Q: What are the two sequences?

A: The target is the T6SS immunity protein Tdi1 C-terminal domain-containing protein from Brucella cytisi, or possibly one domain of it: MVRCWEKYGIGTVLEGFFQFVDPIKYSDVCETIFTGDSEFKPERSHIVGLSAFGNLLVWNEDYNIISIDLVSLRTFGPTLTKGEEGPEKNLALIGGLAVVDRPSFDEHDSDGKALFKPAVQSLGRLKLDQIYGFVPILALGGNRSVDHLKIVSAPEHLLILAQIGPVSLLDRTTPYGHKARDIGGYPR

The starting design is a 66-residue minibinder: SPPFSEENIMMYLMTLMYIGEQGLIPLDELEEILDAIEDYLEYYGIDNEDIKELIEEIREMIEEKR

Predicted complex (target, then binder):
Amino acid sequence: MVRCWEKYGIGTVLEGFFQFVDPIKYSDVCETIFTGDSEFKPERSHIVGLSAFGNLLVWNEDYNIISIDLVSLRTFGPTLTKGEEGPEKNLALIGGLAVVDRPSFDEHDSDGKALFKPAVQSLGRLKLDQIYGFVPILALGGNRSVDHLKIVSAPEHLLILAQIGPVSLLDRTTPYGHKARDIGGYPR
Amino acid sequence: SPPFSEENIMMYLMTLMYIGEQGLIPLDELEEILDAIEDYLEYYGIDNEDIKELIEEIREMIEEKR
Repeated sequence: MVRCWEKYGIGTVLEGFFQFVDPIKYSDVCETIFTGDSEFKPERSHIVGLSAFGNLLVWNEDYNIISIDLVSLRTFGPTLTKGEEGPEKNLALIGGLAVVDRPSFDEHDSDGKALFKPAVQSLGRLKLDQIYGFVPILALGGNRSVDHLKIVSAPEHLLILAQIGPVSLLDRTTPYGHKARDIGGYPR
Repeated sequence: SPPFSEENIMMYLMTLMYIGEQGLIPLDELEEILDAIEDYLEYYGIDNEDIKELIEEIREMIEEKR
């Protein structure tokens, strides 16, 4: 029997624009982001995919699919009203459709130009567990430019970004997001 | 017009297939999500063979794991 997984399995898709990864390799990243959080448990959160720039696609057993941008340390989090009934339950069940949005997985330079195509042209295609990372990282004075992108080890680079934290949980009901809280065990 | 593109639906289904194969989601919950996606497709009249094929592949995976 041919499984669809042979067609869509672990590895890169869309010329490296996205990849499905082994969550075990990213368990330290999950622990760094979520340890101490009152709602998101690291042991119930699984990094299952990465964008070319390291946006995380996380399966959470309680809150469904979450996208986390470690470059900007932000997430537009899931509906926190898990377990709603009726028509709202159906919307929550498929709310992951809003998270897996291809334009939001690209990065943009300081002029607003998309970086994926220039990164492929300048650096070549990504292999499994590789991303285009800004070096130096933006939090330490790096620039949003294809000239400052390098192919880096995703588990290593993403762990560095997660340690800068915390990740801001943004309210998805507004276009630019009001910050609801920090994720993790930070003081209130 | 539909709020989500067919590309979004394909990416979501690939993700569901992956988390289902990894045993990260209860099979009954996965089946509920697939039913909700099919209701969405019917409501908006979306007729895409790649989407239909992937939904069928995920349902087959569910039955094999039961």

Q: Where does the binder sit?

A: Mainly its first helix lies across the target's strand residues F18, F20, V48, L57 and W59, beside target helix residues L93, I94 and L97. All structures and outcomes here are computed, with predicted complexes judged at their interface; none is measured. Substitutions always refer to the binder, and each variant is compared with the baseline, the best design so far.

Q: What happens with E7Y, Y40G and E64S?

A: The variant scores far below the starting design, and its placement is uncertain. It gives up E7's salt bridge to target R102 and the Y40 ring against target I94, while E64 only grazes the target. Either loss could matter.

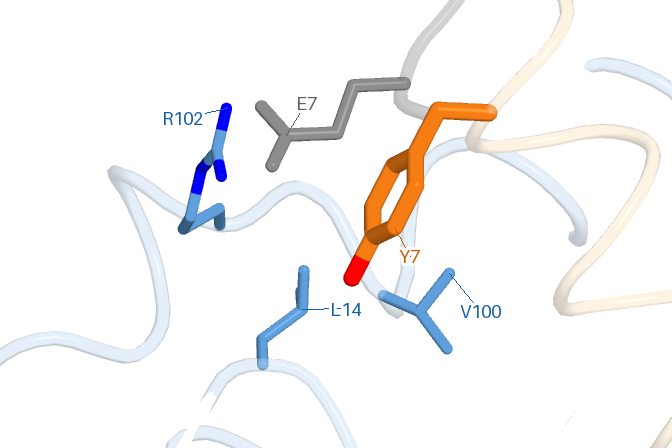
E7Y is shown near target L14, V100 and R102, with the old side chain gray, the new one orange and target residues blue. Only one of the repeated predictions is pictured each time, with dashes for its possible hydrogen bonds; the text goes by what most predictions agree on, which may be fewer bonds.

Q: And E7R, M14F and I19E?

A: Predicted binding is much weaker, with no reliable pose. Arginine replaces the partner of target R102 with a like charge, and glutamate puts charge where I19 meets target V48 and W59. Both plausibly hurt, though neither can be separated from the change at M14, which touches target Y8 and F20.

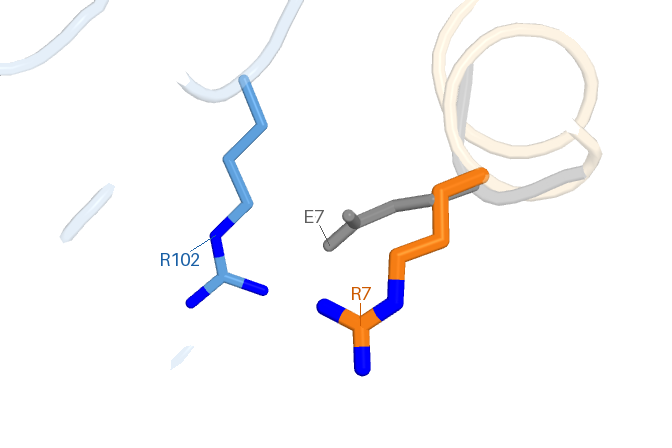
E7R is shown by target R102, with the variant laid onto the earlier pose.

Q: What about N8Q with I33M?

A: The pair is predicted to stabilize the complex and becomes the baseline. In helix 1, the longer Q8 keeps the hydrogen bond to target L97's backbone and trades the one to V100 for packing against V100 and D101. In helix 2, M33 loses isoleucine's contact with target L93. Glutamine's reach may help, but it isn't tested alone.

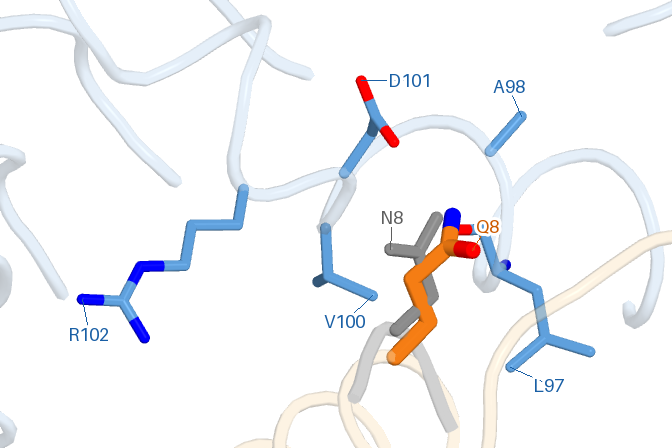
N8Q is shown among target L97, V100, D101 and R102.

Q: How do Y18E, M61F and E64N fare?

A: They score far below the baseline, and the binder cannot be placed confidently. Y18 nestles against target G9, I10, F20 and V48 and hydrogen-bonds to V21's backbone. Since M61 and E64 make no lasting contact, exchanging that ring for a charge is the likeliest cause.

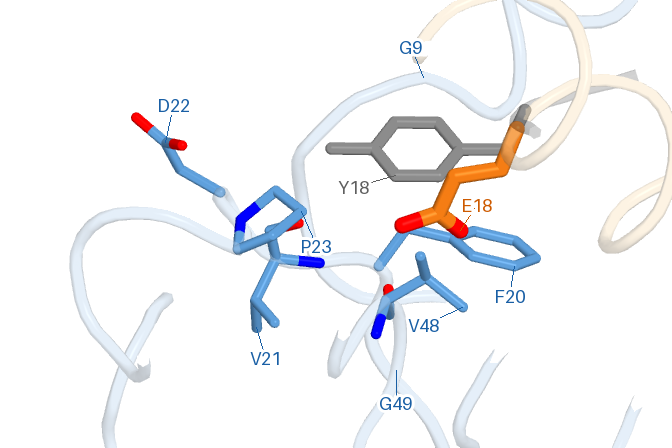
Y18E is shown near target F20, V21 and V48, with the variant laid onto the earlier pose.

Q: What do F4Y, I25T and Y43L do?

A: Together they are predicted to destabilize the complex. In the opening loop, Y4 retains target L97 and A98 but loses I94. T25 still meets target W59, while L43 loses tyrosine's contact with target G86 and P87. Reduced packing may outweigh a new salt bridge from binder E32 to target K89.

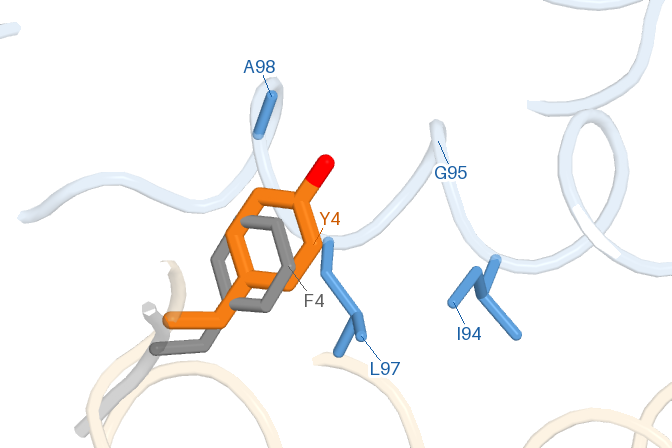
F4Y is shown beside target I94, L97 and A98.

Q: And I19E, E21Y and Y43R?

A: This variant is far inferior by the score and has no dependable pose. E21 has no stable contact to lose, but arginine replaces the Y43 ring, and glutamate again displaces I19 from target V48, W59 and I65. That oily patch probably tolerates charge poorly.

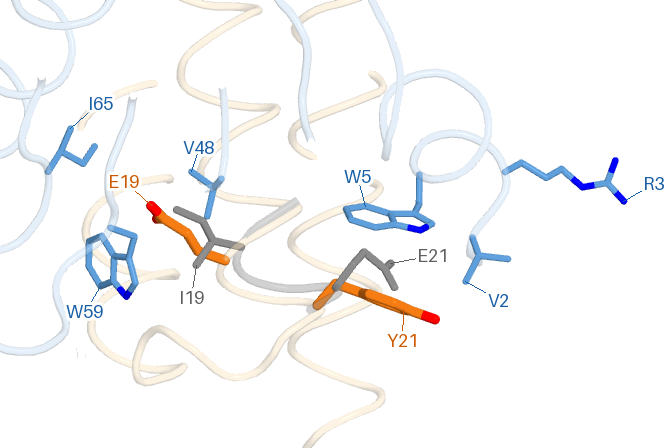
I19E and E21Y are shown with target W5, V48, W59 and I65.

Q: What comes of I9V, E21D and E57R?

A: The score is essentially unchanged, so the baseline stays. V9 rests on target L97, which I9 only brushes, and position 21 remains out of contact. In helix 3, position 57 exchanges faint contact with target V2 and R3 for faint contact with W5.

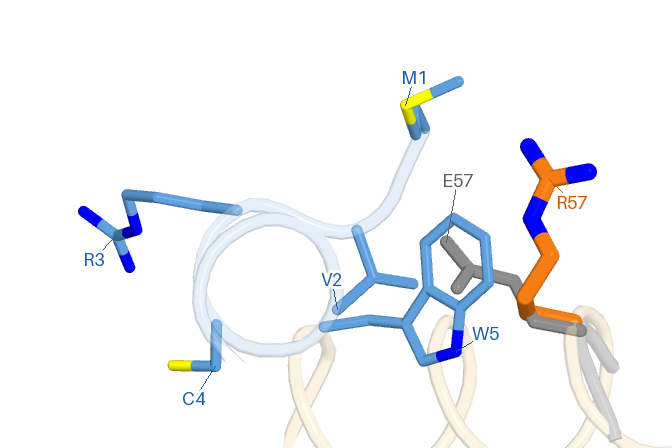
E57R is shown near target V2, R3 and W5.

Q: What about I19P with L24R?

A: Predicted binding is much weaker. Although R24, in the loop after helix 1, gains a salt bridge to target E61, it loses the backbone hydrogen bond to target W59. P19 keeps W59 but loses target V48 and I65, and proline may also distort the helix.

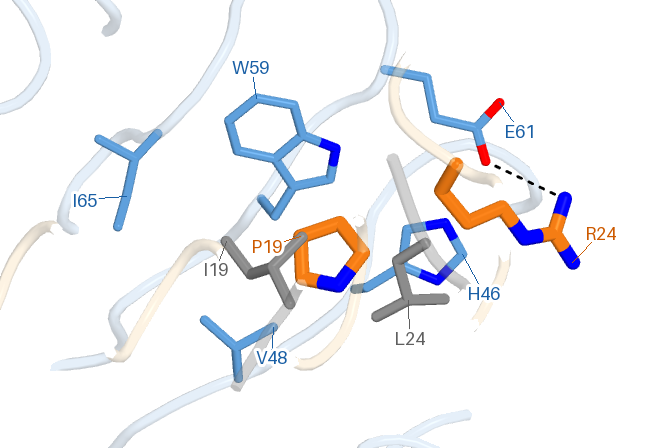
L24R and I19P are shown with target H46, V48, W59, E61 and I65.

Q: And A36G with E64D?

A: They score below the baseline. G36 loses alanine's light touch on target L93, and position 64 stays out of contact. The contacts explain little, though both new residues generally favor helices less.

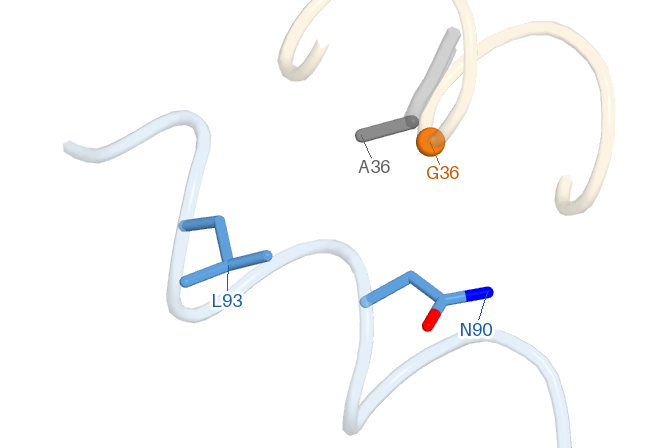
A36G is shown beside target N90 and L93.

Q: How does T15V with Y18R turn out?

A: The pair is inferior by the score. V15 only skims target L57 and I65, where threonine sits snugly. R18 keeps target I10 and F20 but loses G9, V48 and the hydrogen bond to V21, suggesting that a flexible chain fills this space less well than a ring.

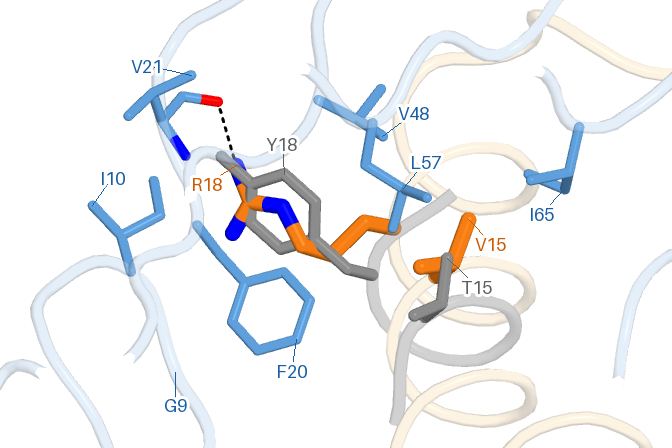
Y18R and T15V are shown with target I10, F20, V21, V48, L57 and I65.

Q: What happens with M17R, E32A and I37V?

A: They are predicted to stabilize the complex and carry forward as the new baseline. R17 merely grazes target W5 and Y8, whereas methionine lies against W5. Position 32 stays out of contact, and position 37 still brushes target L93. Binder Y12 gains packing against L93, but the contacts don't clearly explain the result.

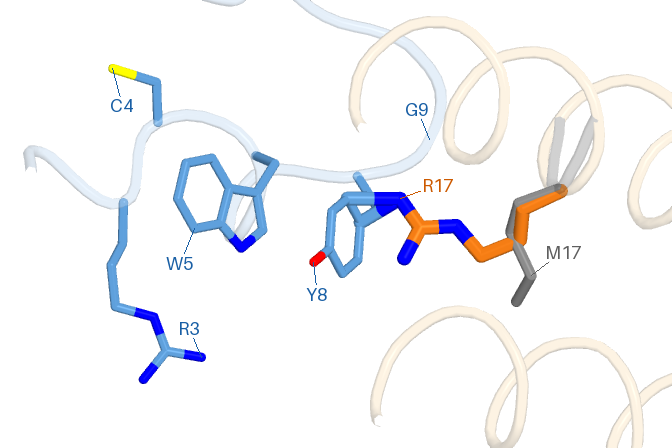
M17R is shown near target W5 and Y8.

Q: And F4E with E21P?

A: The variant scores far below the baseline. E4 abandons the hydrophobic surface of target I94, L97 and A98 that phenylalanine covers. P21 loses only a slight contact with target G9, but may disrupt the end of helix 1.

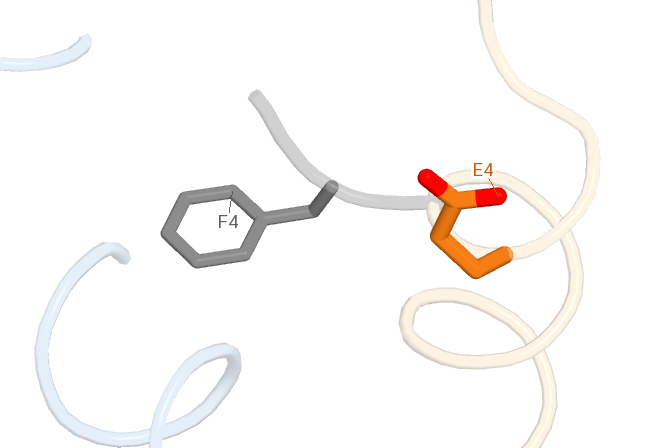
F4E is shown with the old binder laid onto the new pose and no target residue close enough to draw.

Q: What do L16Q and I25W do?

A: They are predicted to destabilize the complex greatly. Q16 loses leucine's light contact with target I65. W25 still meets target W59, but binder M33 shifts from W59 to target A92 and L93. The bulky ring may rearrange its neighbors, or glutamine may weaken the binder's core.

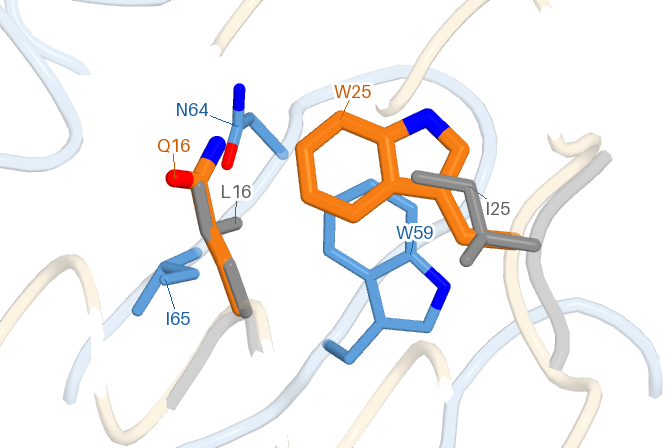
I25W and L16Q are shown with target W59, N64 and I65.

Q: What about P3H, R17V and L24M?

A: Predicted binding is weaker. H3 gains a hydrogen bond to target E88, V17 meets target C4, and M24 adds packing against target P23, V48 and W59. However, binder M10 and M14 lose target W5, and binder Y18 loses packing against target V21, which may offset those gains.

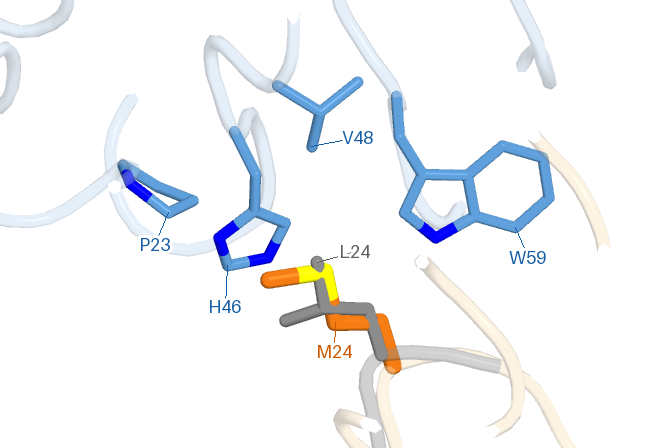
L24M is shown among target P23, H46, V48 and W59.

Q: And E21L with L24Q?

A: This pair is far inferior by the score. L21 loses touch with the target, while Q24 gains a hydrogen bond to target H46 but loses the backbone bond to target W59. R24 loses that bond too, so it may help anchor the loop.

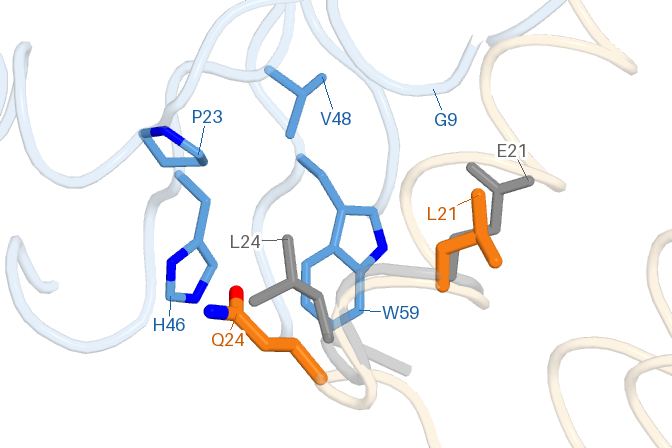
L24Q and E21L are shown with target G9, H46 and W59.

Q: How do M14Y and E29K fare?

A: They score above the baseline and are kept. Y14 retains target W5 and trades V13 and F20 for packing and a hydrogen bond with E6. In helix 2, E29 hardly reaches the target, whereas K29 lies against target W59 and hydrogen-bonds to N64 and E61's backbone. Binder R17 and E57 also gain hydrogen bonds, to target K7's backbone and Y8 respectively. Either substitution could drive the gain.

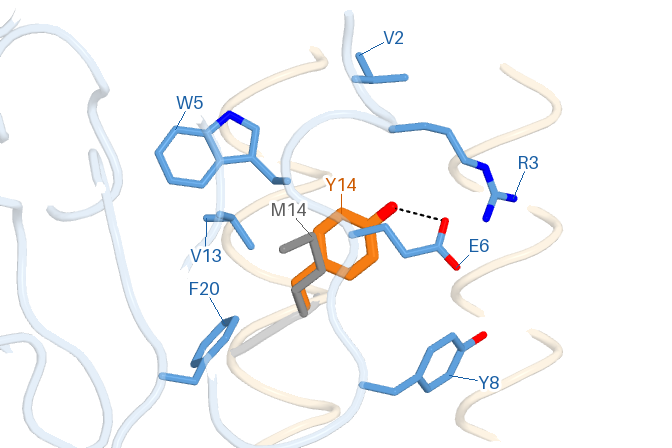
M14Y is shown with target W5, E6, V13 and F20.

Q: Which design is best overall?

A: That last variant, carrying N8Q, M14Y, M17R, E29K, E32A, I33M and I37V. It scores far above the start, with a confidently predicted interface: SPPFSEEQIMMYLYTLRYIGEQGLIPLDKLEAMLDAVEDYLEYYGIDNEDIKELIEEIREMIEEKR

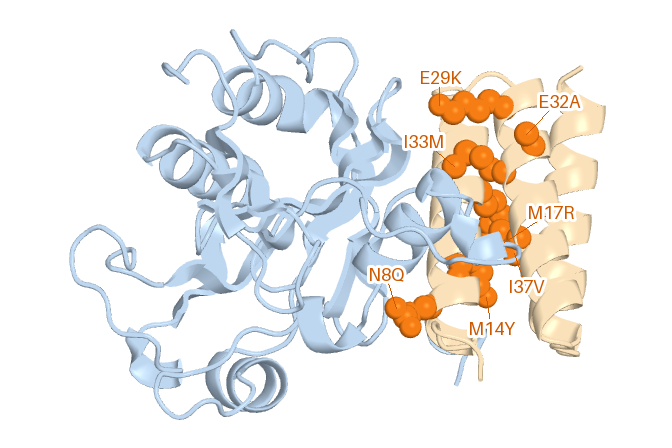
The final complex is shown with the target pale blue, the binder pale orange and the changed side chains as orange spheres.

Q: What does this target want from a binder?

A: The predictions favor a hydrophobic center with aromatic anchors: binder F4 and Y12 against the target's L97 region, M11 against target F18 and V100, Y18 against target F20 and V48, and I19, L24 and I25 around target W59. Around it they favor polar side chains with reach: binder E7 paired with target R102, Q8 at target L97's backbone, Y14 and R17 along the target's E6 to Y8 loop, and K29 near target N64.

They disfavor variants with charge at binder positions 4, 18 or 19, proline in helix 1, a bulky ring at 25, or loss of position 24's backbone hydrogen bond. Because substitutions come in groups, these individual preferences remain inferences.